# Reshaping a minibinder against a Knr4/Smi1-like protein

The binder covers a surface made of two glycine-rich loops and a neighboring helical patch bearing charged and aromatic side chains. This surface belongs to a Knr4/Smi1-like domain-containing protein from Pseudomonadota. All structures and outcomes here are computed predictions, untested by experiment.

Target: MLDRKTLASRFTLNSAAQLQDIADIQSRISFVLPRAYMDFLSICNGLRASGGLALHEIGALLGRNEDYDVPVLLPDHFMIGDDSGGQAILIDRAGRLFEVGMGVMSPDGLELSADSLEDLLIDKQGLTLSERSD

Starting binder, 67 residues: MKKKKMFEFLQRLFKIFKKIVKKFVKELISQGITEEEVHEIRHKLYPDFFKLMKKLIKKEEKEEEKQ

A model of the two together, with the target as the first chain:
């Protein structure tokens, strides 16, 4: 279970998203956001790690997904952040996290990063794939 | 074979671009640009690179249709 106190000890958090903003973004996209991601937004509207991980605030989500044609190129994923080094962070409908190169954006380039946001942020300490290869 | 060669080419271009962005960001930080400002700069650079890659893919697709 993610909670704001635990996340604040490791990450720089934005304020929690308003429930109306979460409903508004869901109404504007055909991708059904996983419950775990909506719960995360109700705790914080994005966050940054001291390393490369950045999870974007709601106001940026549509623009970022449009910038990379995610609904067309990766219709089973939704971009929710990046690694500050050219990898997009995406979530699927099951709540699994993936990375893909922003310059490529192809299913062939998708790599599973974590099984859930709790796995990514707690068990994997918010480390991106390149940060774990050490 | 043509699609595999294009994919490998785009991956090589992307690796080069990431190295250029990394050097650029190091210089900005050395000049006192904040991490927040650097974050915003990255979000301008990567979408523009992606748009260029899409143009290269579309150009190759048009040349294949003529053949």
């Amino acid at each position: 279970m993610l909670d704001r106190k635990t996340l604040a000890s490791r990450f720089t958090l934005n304020s929690a998203a308003q429930l109306q903003d979460i409903a508004d973004i869901q109404s504007r996209i055909s991708f059904v956001l996983p419950r775990a991601y909506m719960d995360f937004l109700s705790i914080c509207n994005g966050l940054r790690a001291s390393g490369g991980l950045a999870l974007h605030e709601i106001g940026a989500l549509l623009g970022r997904n449009e910038d990379y044609d995610v609904p067309v190129l990766l219709p089973d994923h939704f971009m929710i952040g990046d690694d500050s080094g050219g990898q997009a962070i995406l979530i699927d409908r099951a709540g699994r996290l993936f990375e893909v190169g922003m310059g490529v954006m192809s299913p062939d380039g998708l790599e599973l990063s974590a099984d859930s946001l709790e796995d990514l942020l707690i068990d994997k300490q918010g480390l991106t794939l390149s940060e774990r290869s050490d | 074979m043509k699609k595999k060669k294009m994919f490998e080419f785009l991956q090589r271009l992307f690796k080069i671009f990431k190295k250029i962005v990394k050097k650029f960001v190091k210089e900005l930080i050395s000049q006192g640009i904040t991490e927040e400002e650097v974050h915003e700069i990255r979000h301008k650079l990567y979408p523009d690179f992606f748009k260029l890659m899409k143009k290269l893919i579309k150009k190759e697709e048009k040349e294949e249709e003529k053949q």

Binder helix 1 lies against the target loops around G85 and G103, while helix 2 also reaches the patch around Y68. Each round makes replacements in the template, meaning the best design so far.

## Round 1: H43Q

Binder H43 hydrogen-bonds to target R64 and D82. Can glutamine take over?

The variant ranks worse. It has no reliable pose, so contacts cannot explain why another hydrogen-bonding side chain falls short.

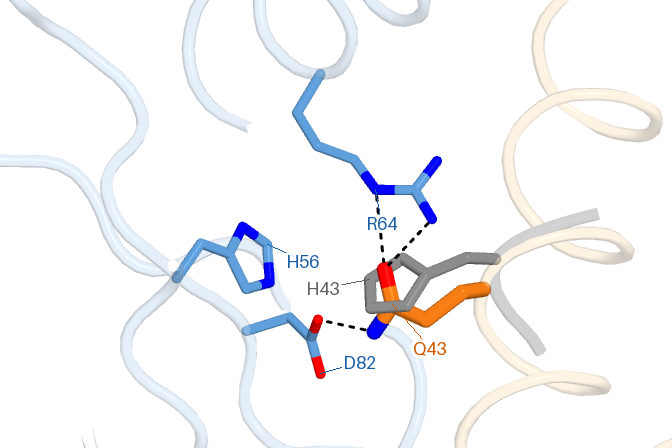
H43Q, with the old side chain gray, the new one orange, and target H56, R64 and D82 blue. Each close-up shows one of several predicted models, with close polar atoms joined by dashes; the text follows the consensus of the predictions, so the two can differ.

## Round 2: F14Y/H43D/F50K

Binder F14 covers target G86 and G101 to G103, H43 bonds to R64 and D82, and F50 nestles among Y68, L73 and M105. What happens when all three become more polar?

The calculation strongly disfavors the set and leaves its placement uncertain. Putting lysine's charge in a hydrophobic site is one plausible cost.

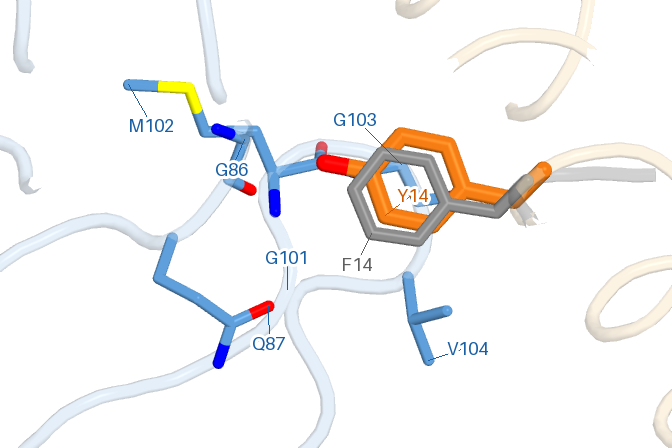
F14Y, overlaid on the earlier pose, near target G86, Q87 and G101 to V104.

## Round 3: F14L

The ring of binder F14 spans both target loops. Will leucine serve as well?

It ranks far worse, with no dependable pose. Hydrophobicity alone seems insufficient, perhaps because leucine fits the exposed backbone poorly and its side chain cannot hydrogen-bond to it.

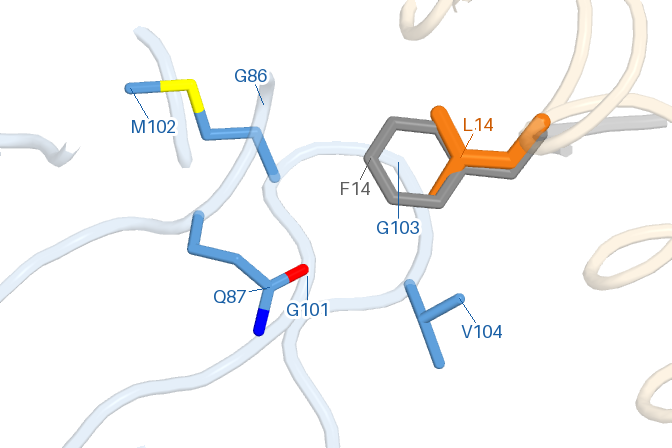
F14L, overlaid on the earlier pose, near target G86 and G101 to V104.

## Round 4: P47L

Binder P47, within helix 2, rests on target D67 and Y68. How does leucine compare?

Leucine ranks better, and P47L joins the template. It keeps both contacts and adds a backbone hydrogen bond to Y68, while binder H43 trades its bond to target D82 for one to D67. Removing proline probably relaxes the helix and helps it settle against this patch.

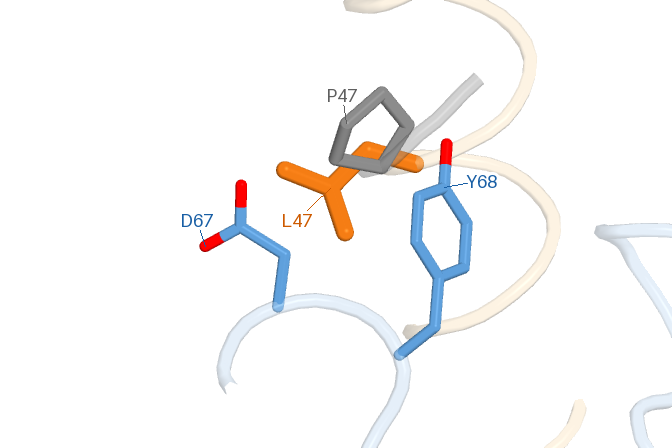
P47L beside target D67 and Y68.

## Round 5: K18Q

Binder K18 hydrogen-bonds to target Q87. Does its charge matter?

The ranking hardly moves, so the template stands. Q18 bonds to the backbone of target G85 instead, apparently an even exchange.

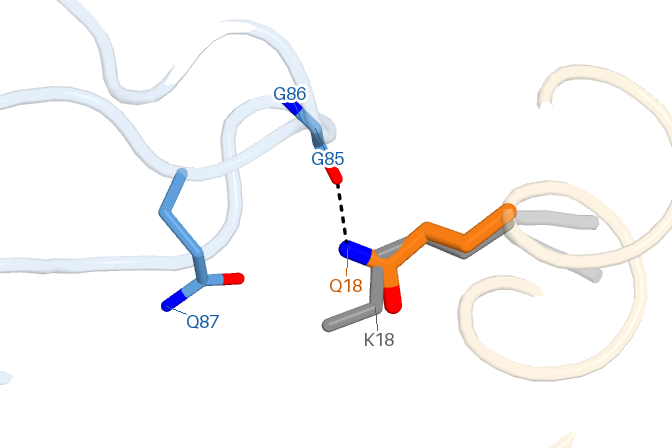
K18Q with target G85, G86 and Q87.

## Round 6: Q11S/H39A/L47I

Binder Q11 grazes target V104 and G109, H39 skims R48 and its surroundings, and L47 sits on D67 and Y68. What comes of trimming the first two and moving the third's branch?

The variant ranks about level and is not kept. S11 still grazes V104, A39 has no lasting contact, and I47 retains the packing without the backbone bond. The lost contacts seem to contribute little here.

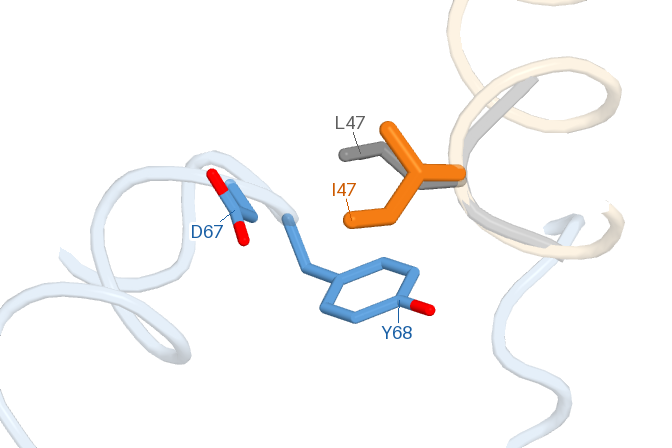
L47I against target D67 and Y68.

## Round 7: H43Q

With L47 present, binder H43 hydrogen-bonds to target R64, D67 and Y68. How does glutamine fare in this setting?

Now it is favored, and H43Q is carried forward. Q43 bonds to target R64 and D82, and binder Q11 settles onto target V104. Only P47L separates this from round 1, so position 47 changes the value of the same replacement, possibly by shifting how the helix sits.

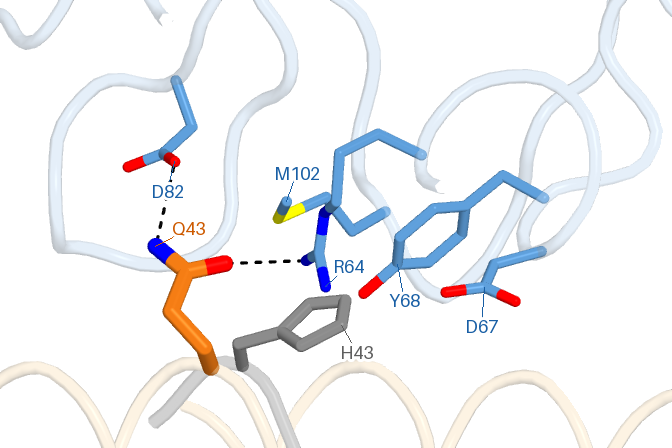
H43Q among target R64, D67, Y68 and D82.

## Round 8: L10V/K18E/R42Y

Binder L10 brushes target V104, K18 bonds to Q87, and R42 bonds to the S84 backbone. What do a smaller side chain, a reversed charge and a ring bring?

Together they rank worse. V10 brushes target G103, E18 keeps the Q87 bond, and Y42 adds bonds to D82 and S84, but binder F14 loses target M102. That loss, or reduced positive charge near target D82, may outweigh the added bonds.

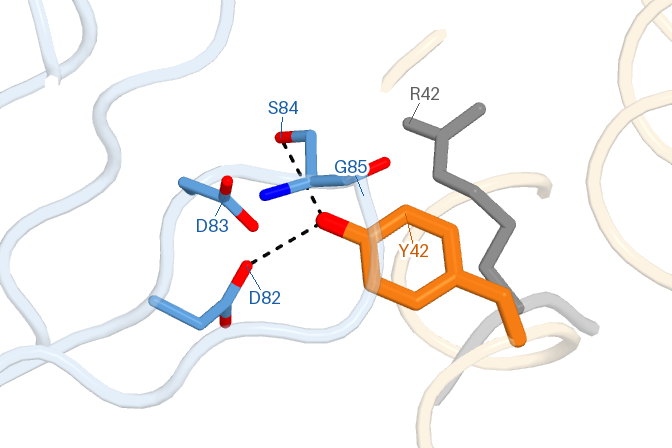
R42Y beside target D82 to G85.

## Round 9: L10R/L47F/M53R

Binder L10 and M53 lightly touch target V104 and G103, and L47 lies on D67 and Y68. Is there room for two arginines and a phenylalanine?

The combination is heavily disfavored, and no convincing pose emerges. Charge beside a nonpolar loop or crowding at binder position 47 could be responsible.

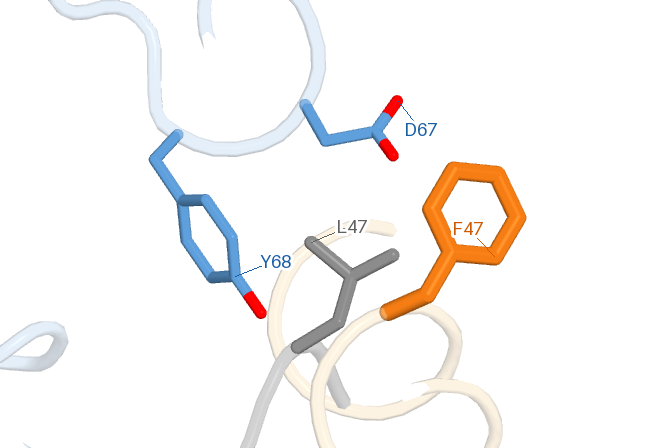
L47F next to target D67 and Y68.

## Round 10: F14L/Q43R/F50L

Binder F14 covers both loops, Q43 bonds to target R64 and D82, and F50 contacts Y68, L73 and M105. How do two leucines and an arginine perform?

They rank far worse, without a trustworthy pose. F14L was already costly alone, so this says little about the other two replacements.

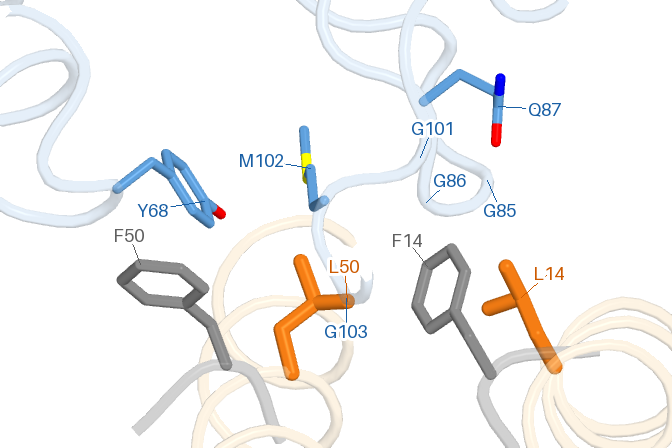
F50L and F14L with target Y68, G85 to Q87 and G101 to G103.

## Round 11: F14G/Q43A/L47Y

Binder F14 lies across the loops, Q43 links target R64 and D82, and L47 meets D67 and Y68. What if bulk moves from the first two positions to the third?

The calculation disfavors this by a wide margin and cannot place the binder reliably. Glycine presumably leaves the loops uncovered and weakens helix 1, though its effect is not isolated.

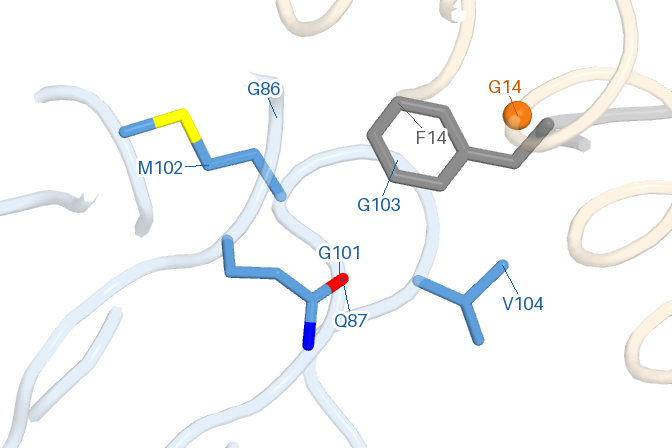
F14G opposite target G86, Q87 and G101 to V104.

## Round 12: Q11L/H39S/L47R

In this template, binder Q11 touches target V104, H39 bonds to R48, and L47 leans on D67 and Y68. Do leucine, serine and arginine suit these sites?

This set ranks far worse, and its pose is uncertain. Arginine could pair with target D67, but nearby target R64 might repel it. The other replacements may also contribute.

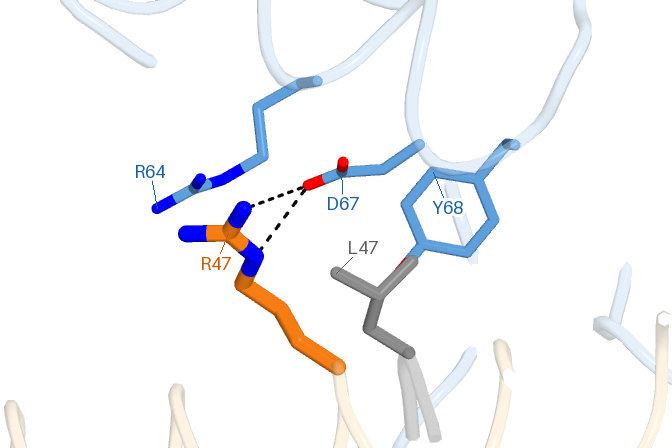
L47R near target R64, D67 and Y68.

## Round 13: L10V/F14N/K18Q

Binder L10 brushes target V104, F14 covers G86 and G101 to V104, and K18 bonds to Q87. What follows from giving helix 1 a valine and two amides?

The design ranks better, and all three replacements enter the template. V10 presses on target V104. N14 contacts G101 and V104 and bonds to the G103 backbone, while Q18 bonds to Q87 and the G86 backbone. Binder M53 gains contact with target G103, although binder Q43 loses its bonds.

Glycine leaves backbone accessible, so the amides plausibly succeed by pairing with it. No single replacement can take the credit.

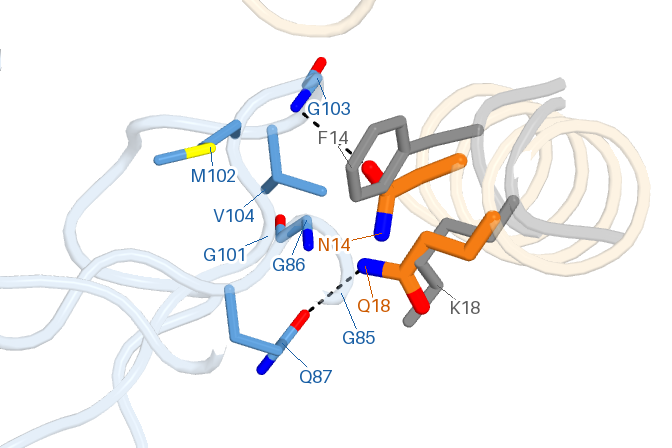
F14N and K18Q facing target G85 to Q87 and G101 to V104.

## Round 14: N14D/H39Y/Y46F

Binder N14 bonds to the target backbone at G103, H39 grazes R48, and Y46 bonds to the backbone at G85. What is the effect of an acid and two altered rings?

The ranking is essentially unchanged, and the template stays. D14 keeps the G103 bond, Y39 leans on R48, and F46 packs without the G85 bond. Binder Q43 regains target R64 and D82. Aspartate probably mimics asparagine's shape and hydrogen bonding.

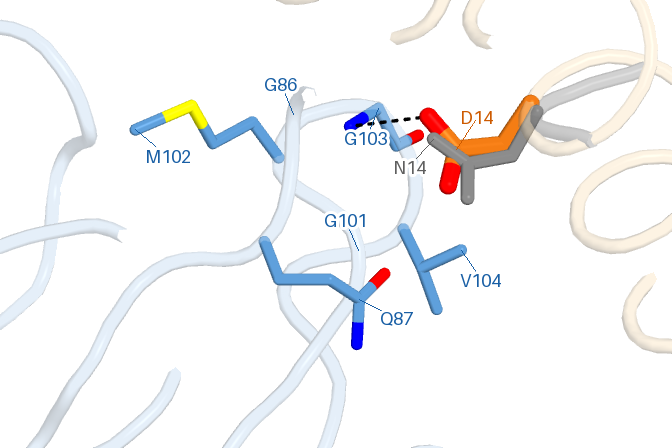
N14D beside target G86 and G101 to V104.

## Round 15: N14Y

Binder N14 touches target G101 and V104 and bonds to G103. How does a ring do here now?

Tyrosine is disfavored. It covers both loops and bonds to the target G86 backbone, but binder Q18 loses G86 and binder F50 loses target M102. The ring seems to gain its contacts at its neighbors' expense.

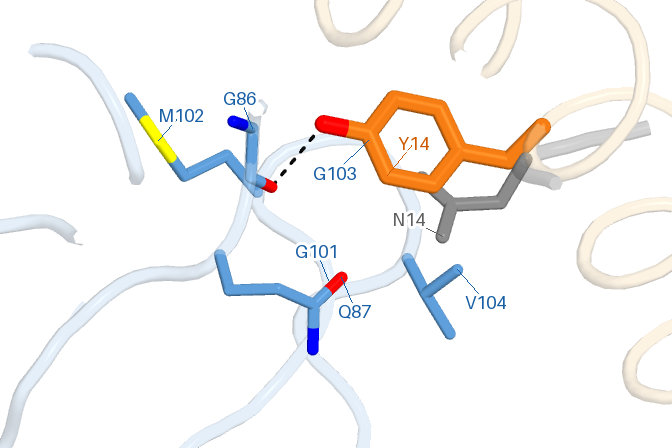
N14Y with target G86, Q87 and G101 to V104.

## Round 16: Q18L/L47G/F49L

Binder Q18 bonds to target G86 and Q87, L47 contacts D67 and Y68, and F49 lies on G103. Can two leucines and a glycine stand in?

The result ranks far worse and lacks a credible pose. Lost hydrogen bonds, reduced packing and a more flexible helix 2 are all possible causes.

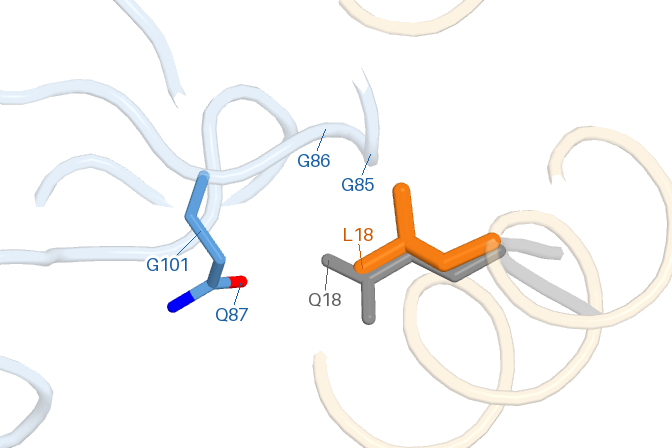
Q18L near target G85 to Q87 and G101.

## Round 17: Y46F

Binder Y46 rests on target G85, G86 and M102 and bonds to the G85 backbone. How much does its hydroxyl matter?

Phenylalanine ranks about the same, and Y46 is retained. The bond disappears while the packing remains, suggesting that the ring does most of the work.

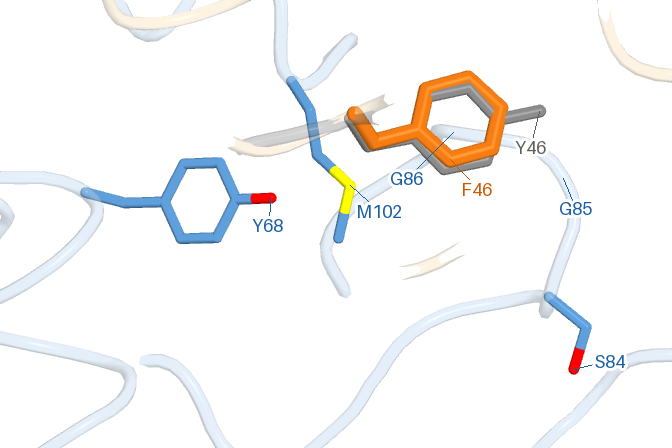
Y46F among target Y68, G85, G86 and M102.

## Round 18: F49Y

Binder F49 lies against target G103. What does adding a hydroxyl do?

The calculation strongly disfavors it. Y49 still lies on G103, so the contacts do not explain the drop. The hydroxyl may be partly buried without a partner.

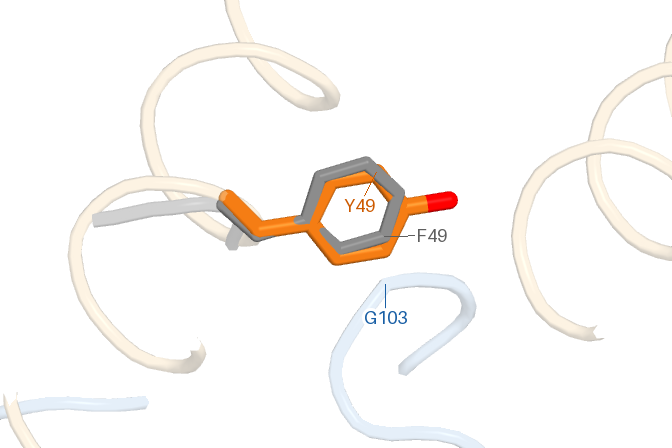
F49Y against target G103.

## The resulting design

The best design comes from round 13 and carries L10V/F14N/K18Q/H43Q/P47L. It ranks far better than the start, and its interface is predicted with confidence.

Final binder: MKKKKMFEFVQRLNKIFQKIVKKFVKELISQGITEEEVHEIRQKLYLDFFKLMKKLIKKEEKEEEKQ

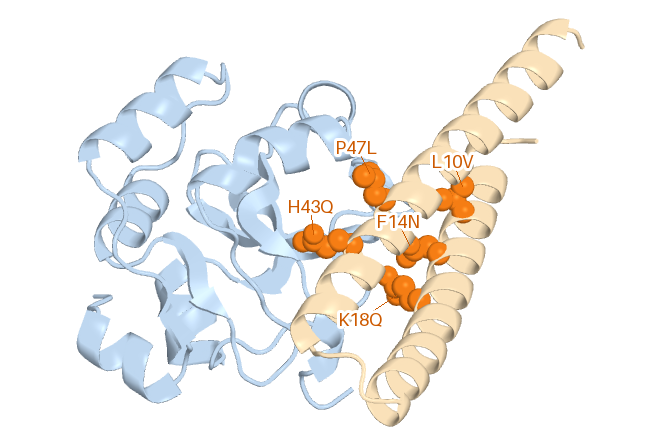
The final complex, with the target pale blue, the binder pale orange and the replaced side chains as orange spheres.

## What this target wants

On binder helix 1, the predictions favor nonpolar F7 and V10 against target V104, together with N14 and Q18 hydrogen-bonding to the loop backbones. Aspartate appears acceptable at position 14, whereas leucine and tyrosine are each disfavored as single replacements.

On helix 2, they favor leucine over proline at 47, against target D67 and Y68, and isoleucine appears tolerated. Glutamine at 43 is preferred only once L47 is present. Position 46 accepts tyrosine or phenylalanine over target G85, G86 and M102, but 49 strongly prefers phenylalanine to tyrosine. The best design also keeps binder F50 among target Y68, L73, M102 and M105, binder R42 on target S84, and a salt bridge from binder K54 to target D69, though none of these is tested alone.

Aromatic residues, arginine or glycine at 47, and lysine or leucine at 50, occur only in strongly disfavored combinations. The predictions argue for avoiding them, although their individual effects remain unknown.